The target is NsrR, a helix-turn-helix transcriptional repressor from a Flavobacteriales bacterium. Its binding site here is largely helical, with charged side chains set among glycines and small hydrophobic patches.

The target sequence, possibly one domain of the protein, is: MFSKACEYGIRAAMCLASFGRTDRRMSIREVAERTGSPEAFTAKVLRKLVEGGVVVSQRGPHGGFLISPEQARKIRISHIVDLIDGDSVYKGCGLGLDTCDARKPCPLHDQFAKVRADLRSMLEGTTLHDVVNGVPLDRIILKR

The starting binder is an antibody Fv: VH: QVQLQESGPGLVAPSQSLSITCTVSGFSLTGNYMNWVRQPPGKGLEWLGMIKPKGSTYYNSALKSRLSISKDNSKSQVFLKMNSLHTDDTARYYCARLNANQEEYWGQGTTLTVSS VL: DIVLTQSPASLSASVGETVTITCRASGNVNKLLAWYQQKQGKSPQLLVYSASSLEDGVPSRFSGSGSGTQYSLKINSLQPEDFGSYYCQHQFSTPWTFGGGTKLEIK

Predicted structure:
């Protein structure tokens, strides 16, 4: 459903928001370790999230990445998806066909359209705070 | 500093089309949602639509068939196009950054009058 | 689409009074509701986001509250600069919508 980049983007955001509750900045290495992603891939994902204002970065030896509790209350899961995958998750064919539209509908086109509309509403209405609030740091499970 | 400035034709005849440009400075369009809102004289605010960071668009349901929003990231411009104008489309048109985890900004708006 | 019904549509009050403006949503907006102030001839300005969080620089006499489908903006001890129009807006799901507005006039 989500691309690998988007899955790791959501995990990285959850990680940063969870540790941001204690105002803790994290390095690329720390995020990569907790999300189970290579450092180079994590860096690319974090760059997109910084460009979109989801993550704040600070340079230097005491720098790192942060999502503050205030930001987490504003950030929607759909914003992360929009930055990394765009609308592709809401428009594709559930059977993996190249295209699925009214001219060339797949066998389940209308049923998948309803499921995708519900997905969009859920992602648009769920804040990052909603996801991480009240979860202890030692119980955050972001690896597969 | 952040600036949003709308620019449009001012006066347009009924049945013609509207094109308004929002020129943005102080932030990049590639990471941001941009919105259009209008306000008829003496009336309330009406959300027209948005363009998402990667270019997907969503519109006011009642106006969807007549609206088109696009952008040019390299020129820092967002465009609103509206077809088949009525006198009821007379309003002040705003571009705005309204969404998400960043500061909100509104342009000063530009007035459109639809009249013969 | 989620419809926002603001009440009252207009309100007269004196400086020093406390007023409350309400916004009812046709469906749950999960506190993803904002309040805007608009003075005549000016662009709207954000007062409250996420139902109850004050935007930086907004006086503490403003407060927002609510959950689910019912929300309120309260203005304690009205000042002369508070007269104007007020709008609620949700950002729960697209399409977004504004309430019909409340005009707050000096008595």
């Amino acid at each position: 459903m989500f691309s690998k980049a988007c899955e790791y983007g959501i995990r990285a955001a959850m990680c940063l928001a969870s540790f941001g509750r204690t105002d803790r900045r994290m390095s690329i290495r720390e995020v990569a370790e907790r999300t189970g992603s290579p450092e180079a891939f994590t860096a690319k994902v974090l760059r997109k999230l910084v460009e979109g204002g989801v993550v704040v970065s600070q340079r230097g030896p005491h720098g790192g990445f942060l999502i503050s509790p205030e930001q987490a209350r504003k950030i929607r899961i759909s914003h992360i998806v929009d930055l990394i995958d765009g609308d592709s998750v809401y428009k594709g064919c559930g059977l993996g066909l190249d295209t699925c539209d009214a001219r060339k509908p797949c066998p389940l086109h209308d049923q998948f359209a309803k499921v995708r509309a519900d997905l969009r509403s859920m992602l648009e209405g769920t804040t990052l705070h909603d996801v991480v609030n009240g979860v202890p740091l030692d119980r955050i499970i972001l690896k597969r | 500093q952040v600036q949003l400035q709308e620019s449009g034709p001012g006066l347009v005849a009924p049945s013609q089309s509207l094109s308004i440009t929002c020129t943005v400075s102080g932030f990049s369009l590639t990471g941001n949602y941009m919105n259009w809102v209008r306000q008829p004289p003496g009336k309330g605010l009406e959300w027209l639509g948005m363009i998402k960071p990667k270019g997907s668009t969503y519109y006011n349901s009642a106006l969807k068939s007549r609206l088109s929003i696009s952008k040019d990231n390299s020129k820092s411009q967002v465009f609103l196009k509206m077809n088949s104008l009525h006198t009821d489309d007379t309003a002040r048109y705003y571009c705005a950054r309204l969404n998400a985890n960043q500061e909100e900004y509104w342009g000063q708006g530009t007035t459109l009058t639809v009249s013969s | 689409d989620i419809v926002l019904t603001q009440s009252p549509a207009s309100l007269s009050a004196s400086v020093g009074e406390t007023v409350t403006i309400t916004c009812r949503a046709s469906g749950n907006v999960n506190k993803l509701l904002a309040w805007y102030q608009q003075k005549q001839g000016k662009s709207p300005q954000l007062l409250v986001y996420s139902a109850s969080s004050l935007e930086d620089g907004v006086p503490s006499r403003f407060s927002g509250s609510g959950s689910g489908t019912q929300y309120s903006l309260k203005i304690n001890s009205l000042q002369p600069e508070d007269f104007g129009s007020y709008y609620c807006q949700h950002q729960f799901s697209t399409p977004w919508t504004f309430g019909g507005g409340t005009k707050l006039e000096i008595k």

Binder residues carry H: for the heavy chain or L: for the light chain, and target residues have no prefix. Numbering is sequential along each chain and follows no antibody scheme. All structures and binding effects here are computed predictions, however plausible, and none has been measured. Each step alters the incumbent, the best design so far, and is judged against it.

Step 1 makes three substitutions: G to Y at position H:31, N to L at H:101 and T to S at L:94. The glycine only grazes the target, the asparagine lies against K74 and I75 and hydrogen-bonds to H79, and the threonine bonds to R120 and E124. Predicted affinity increases, and all three are kept. H:Y31 now rests on K48, E51 and L83, while H:L101 covers K74, I75 and H79 and bonds to Q71 through its backbone. L:S94 merely brushes E124. Greater burial of nonpolar surface may outweigh the lost hydrogen bonds, though no single substitution can take the credit.

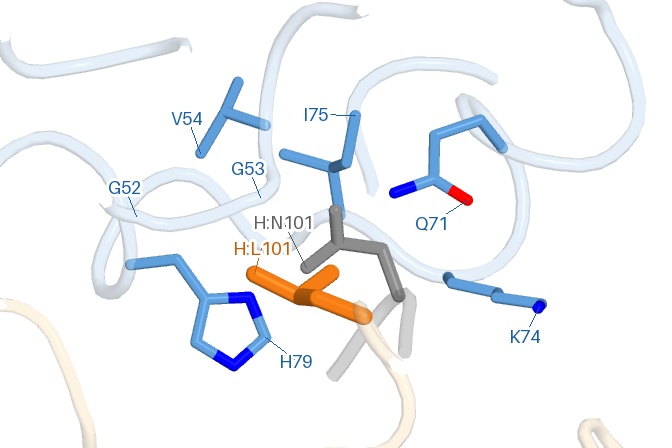
N to L at H:101 near K74, I75 and H79, with the old side chain gray, the new one orange and target residues blue. Each close-up shows one of several predicted models, with close polar atoms joined by dashes; a bond that most other predictions lack is treated as absent in the text.

Step 2 tries K to N at position H:52 and L to M at L:32. The lysine forms a salt bridge with D82, and the leucine sits against R76 and G125. Computed binding goes down sharply. The complex cannot be modelled reliably, so there are no new contacts to interpret. Losing a positive charge beside an acidic residue is one possible cause.

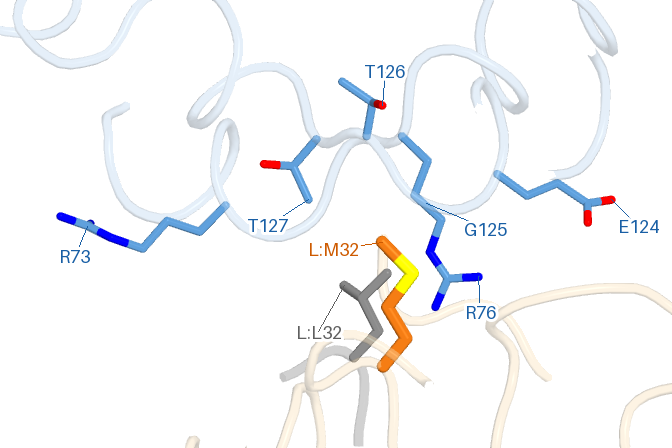
L to M at L:32, with R76, G125 and their neighbors.

Step 3 changes F to G at position L:92, where the ring leans on G125. Predicted affinity is essentially unchanged, and the incumbent stays. Glycine only skims R76 and E124, so the ring seems dispensable in this background.

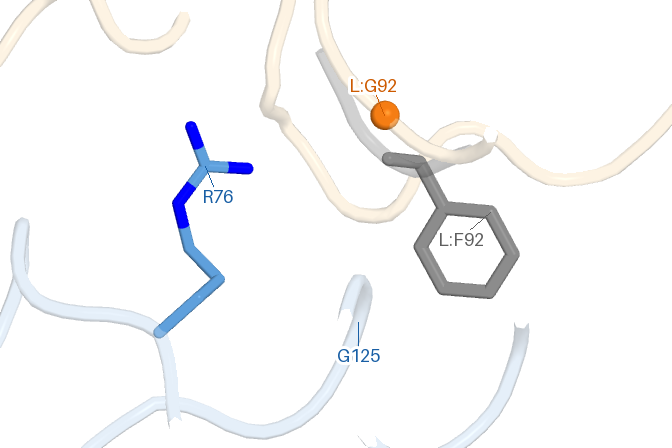
F to G at L:92, beside R76 and G125.

Step 4 substitutes S to N at position L:93, whose serine scarcely reaches E124. This is predicted to boost binding and is carried forward. The asparagine hydrogen-bonds to S121, and its backbone bonds to E124. The longer polar side chain probably spans a gap that serine cannot, offsetting contacts lost at L:Q91 and L:F92.

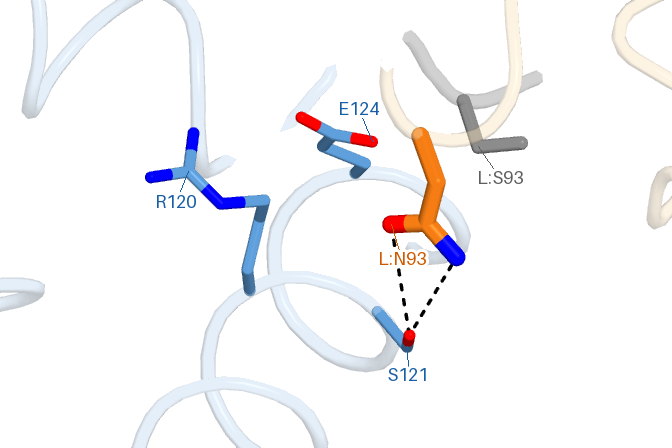
S to N at L:93, with R120, S121 and E124.

Step 5 pairs P to L at position H:53 with S to D at L:52. The proline touches L83, while the serine has no lasting target contact. Computed binding goes up, and the pair joins the incumbent. H:L53 lies against both D82 and L83 and makes a backbone hydrogen bond to D82. Elsewhere, H:K52 switches its salt bridge from D82 to E124, and H:N99 gains a bond to R76. Leucine has the backbone NH that proline lacks, which may explain the gain. L:D52 makes no stable contact, but its contribution is not tested separately.

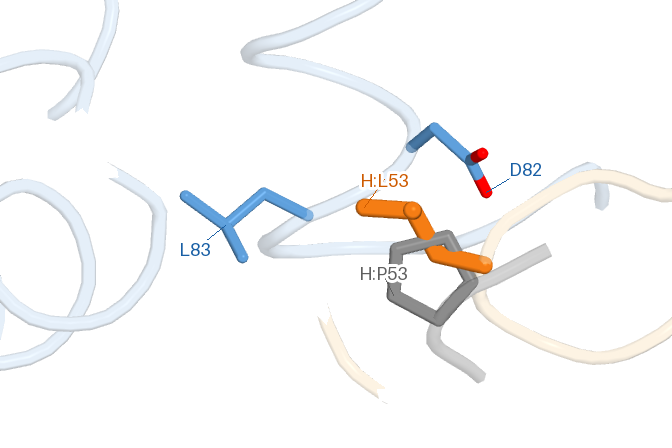
P to L at H:53, next to D82 and L83.

Step 6 is S to Y at position L:94, where serine bonds to E124 through both backbone and side chain. Predicted affinity decreases. Tyrosine contacts R120 and E124 and still bonds to the latter, but the bonds from L:F92 to G125 and L:N93 to S121 disappear. The bulky ring appears to make its own contacts at the expense of its loop.

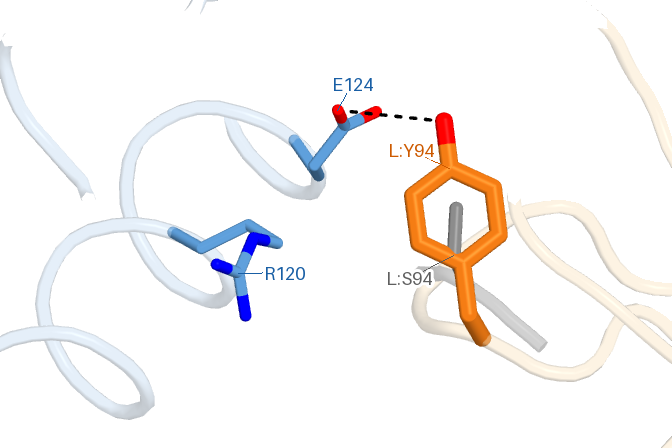
S to Y at L:94, with R120 and E124.

Step 7 introduces V to L at position L:29 and P to L at L:95. Neither original residue consistently touches the target. Computed binding holds about level, and neither substitution is adopted. Both leucines also stay off the target, and the contact changes elsewhere apparently balance out.

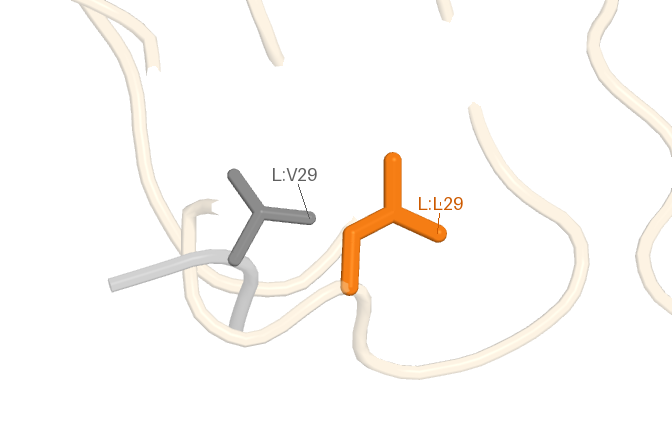
V to L at L:29, with no target residue close enough to draw.

Step 8 combines F to G at position L:92 with P to L at L:95. The phenylalanine rests on G125 and shares a backbone hydrogen bond with it, while the proline has no regular partner. The pair is predicted to diminish binding greatly. L:G92 loses the hold on G125, and several heavy-chain bonds vanish too. Each substitution is tolerated in another background, so perhaps adding a flexible glycine while removing a rigid proline loosens the loop too much.

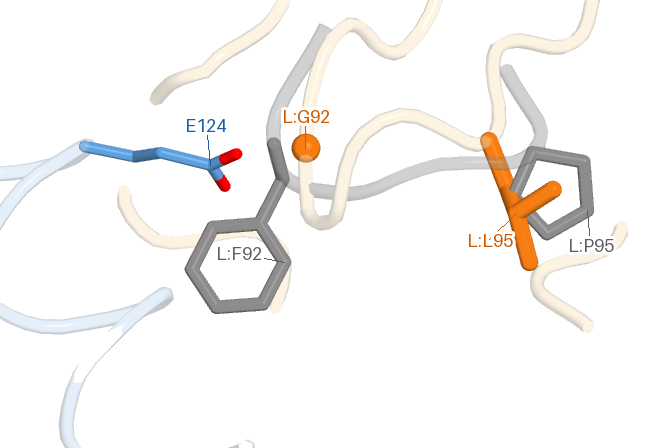
F to G at L:92 and P to L at L:95 with E124, the old binder overlaid on the new pose.

Step 9 makes S to G at position H:56, where serine touches and hydrogen-bonds to D87. Predicted affinity hardly moves, and serine is retained. Glycine has little contact with D87, but H:K52 picks up a salt bridge to it, which may compensate.

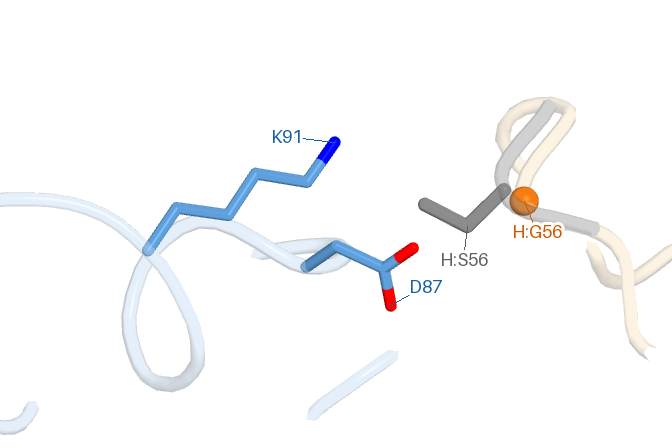
S to G at H:56, near D87 and K91.

Step 10 brings L to F at position L:32 and Y to F at L:49. The leucine covers R76 and G125, and the tyrosine lies along K74. Computed binding goes down steeply. Both new rings keep those contacts, and L:F32 adds T127, but L:N30 loses its bonds to G125 and D130, and L:F92 its bond to G125. Extra bulk at L:32 may displace these neighbors, although the missing hydroxyl at L:49 could also matter.

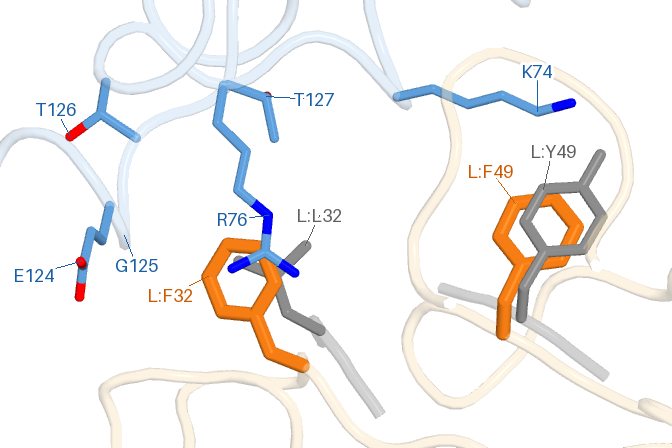
L to F at L:32 and Y to F at L:49, with K74, R76, G125 and T127.

Step 11 changes L to S at position L:32, Q to H at L:91 and F to L at L:92. The old leucine contacts R76 and G125, the glutamine backbone bonds to R76, and the phenylalanine holds G125. A large decrease in predicted affinity follows. L:S32 and L:H91 both hydrogen-bond to R76, and L:L92 touches G125 without the backbone bond. The new polar contacts seemingly cannot repay the lost packing and the broken bonds to D130 and E124.

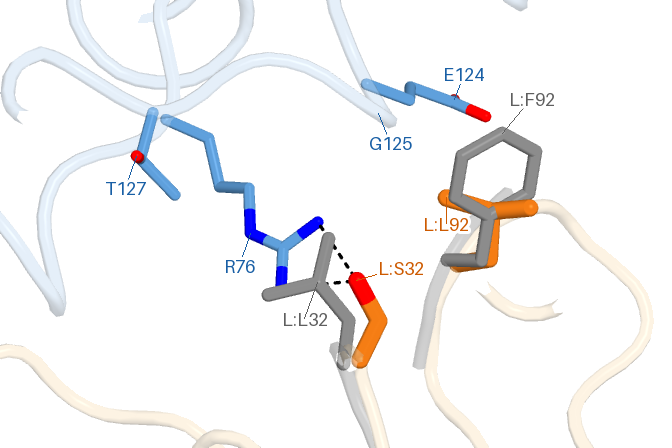
F to L at L:92 and L to S at L:32, around R76, E124, G125 and T127.

Step 12 tests L to V at position L:32 alone, again replacing the side chain that spans R76 and G125. It is predicted to diminish binding severely. Valine reaches only G125, and H:N99 and H:L101 lose contacts as well. Since every replacement tried here, larger, smaller or similar in size, accompanies a large loss, the site probably needs leucine's particular shape as well as its hydrophobicity.

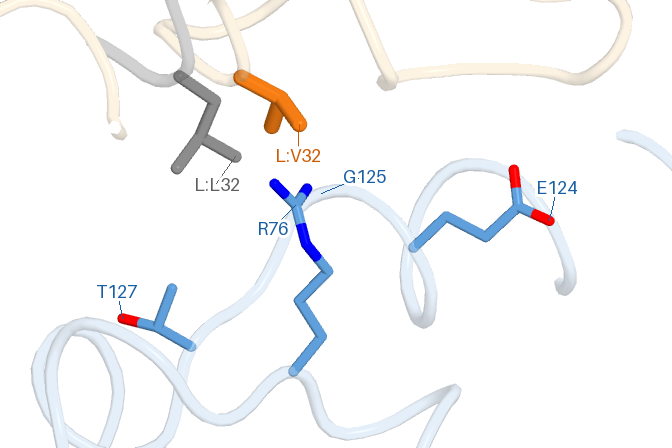
L to V at L:32, with R76, E124, G125 and T127.

Step 13 is Y to S at position H:33, where tyrosine hydrogen-bonds to D82. Computed binding goes down. Serine makes no persistent contact, and H:Y31 comes away from G52 and L83. Serine also has a hydroxyl, but is presumably too short to deliver it to D82.

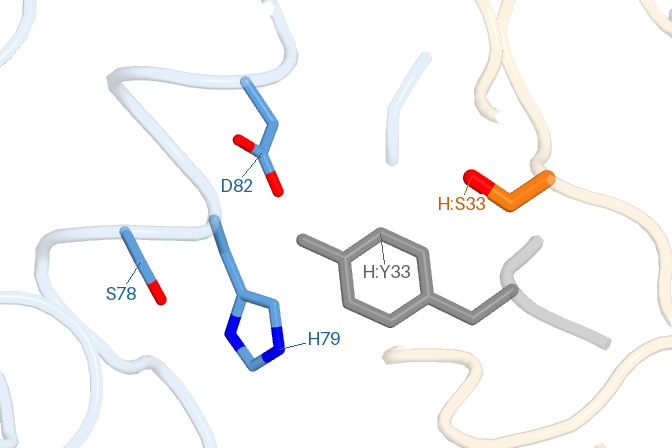
Y to S at H:33, with S78, H79 and D82.

Step 14 joins N to K at position H:99 with S to D at L:94. The asparagine bonds to R76 and the serine to E124. Predicted affinity decreases markedly. H:K99 ends up against the positive K74, and L:D94, despite a salt bridge to R120, sits near the negative E124. Trading hydrogen bonds for repulsion is the likely cost, though the share of each substitution is unknown.

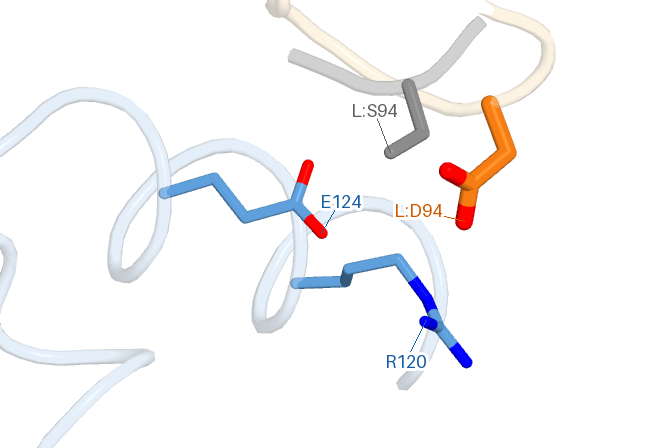
S to D at L:94, beside R120 and E124.

Step 15 tries N to R at position H:99 and Y to I at L:49, replacing partners of R76 and K74 respectively. Together they are predicted to diminish binding. Arginine gives up the R76 bond and brings a positive charge near K74, which isoleucine hardly reaches. Both repulsion and reduced packing may contribute.

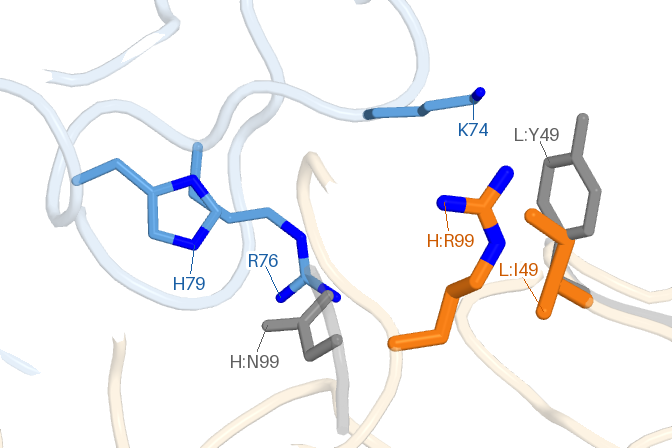
N to R at H:99 and Y to I at L:49, with K74, R76 and H79.

Step 16 couples N to R at position L:30 with P to L at L:95. The asparagine bonds to D130 and the G125 backbone, and the proline makes no sustained contact. Computed binding goes down a long way. Arginine only brushes S121 and M122, and L:L95 remains off the target. Losing both hydrogen bonds is a plausible cause, but step 8 warns against assuming that the proline change is harmless.

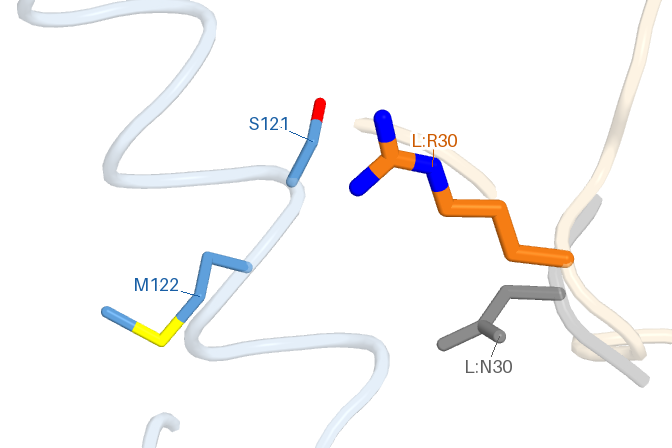
N to R at L:30 with S121 and M122, the old binder overlaid on the new pose.

Step 17 makes Y to D at position L:49 and F to T at L:92, whose rings rest on K74 and G125 respectively. Predicted affinity decreases. Both new residues make only glancing contact, and the aspartate forms no salt bridge with K74. The loss probably reflects poorer packing and the missing backbone bond to G125.

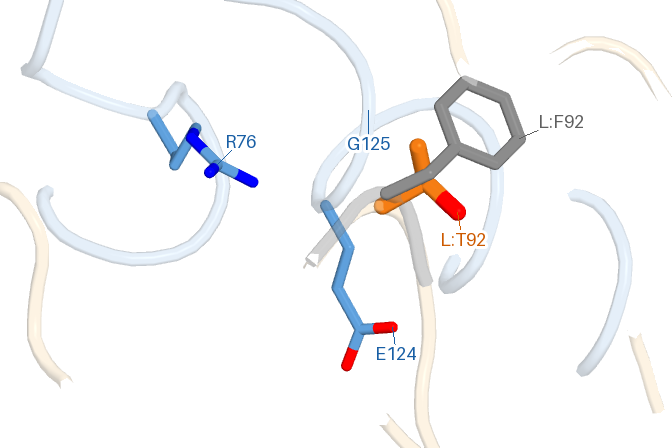
F to T at L:92, near R76, E124 and G125.

The best design overall is the incumbent from step 5, with far better predicted binding than the start and a confidently modelled interface. It carries G to Y at H:31, P to L at H:53, N to L at H:101, S to D at L:52, S to N at L:93 and T to S at L:94.

Its sequence is: VH: QVQLQESGPGLVAPSQSLSITCTVSGFSLTYNYMNWVRQPPGKGLEWLGMIKLKGSTYYNSALKSRLSISKDNSKSQVFLKMNSLHTDDTARYYCARLNALQEEYWGQGTTLTVSS VL: DIVLTQSPASLSASVGETVTITCRASGNVNKLLAWYQQKQGKSPQLLVYSADSLEDGVPSRFSGSGSGTQYSLKINSLQPEDFGSYYCQHQFNSPWTFGGGTKLEIK

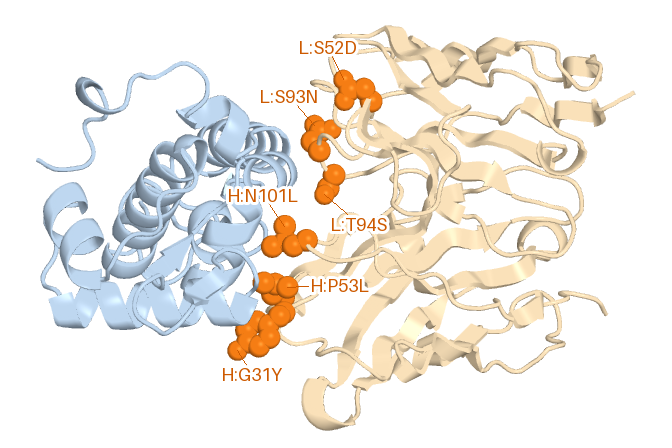
The whole final complex, with the target pale blue, the binder pale orange and side chains that differ from the start as orange spheres.

Against this target, the predictions favor well-fitted nonpolar side chains surrounded by neutral hydrogen-bonding ones. The clearest evidence, from single substitutions, supports leucine at L:32 against R76 and G125, tyrosine at H:33 reaching D82, asparagine at L:93 reaching S121, and a small serine at L:94 beside E124. Grouped substitutions also support tyrosine at H:31 and leucine at H:53 around L83, leucine at H:101 over I75 and H79, and tyrosine at L:49 along K74. They likewise point to asparagines at L:30 and H:99 for D130 and R76, and to lysine at H:52 among the target's acidic residues.

The predictions disfavor reshaping L:32, shortening H:33, placing a positive charge at H:99, and putting bulk or a negative charge at L:94. H:56 tolerates glycine, and L:F92 and L:P95 can each be replaced in some backgrounds, but the models favor keeping both over changing them together.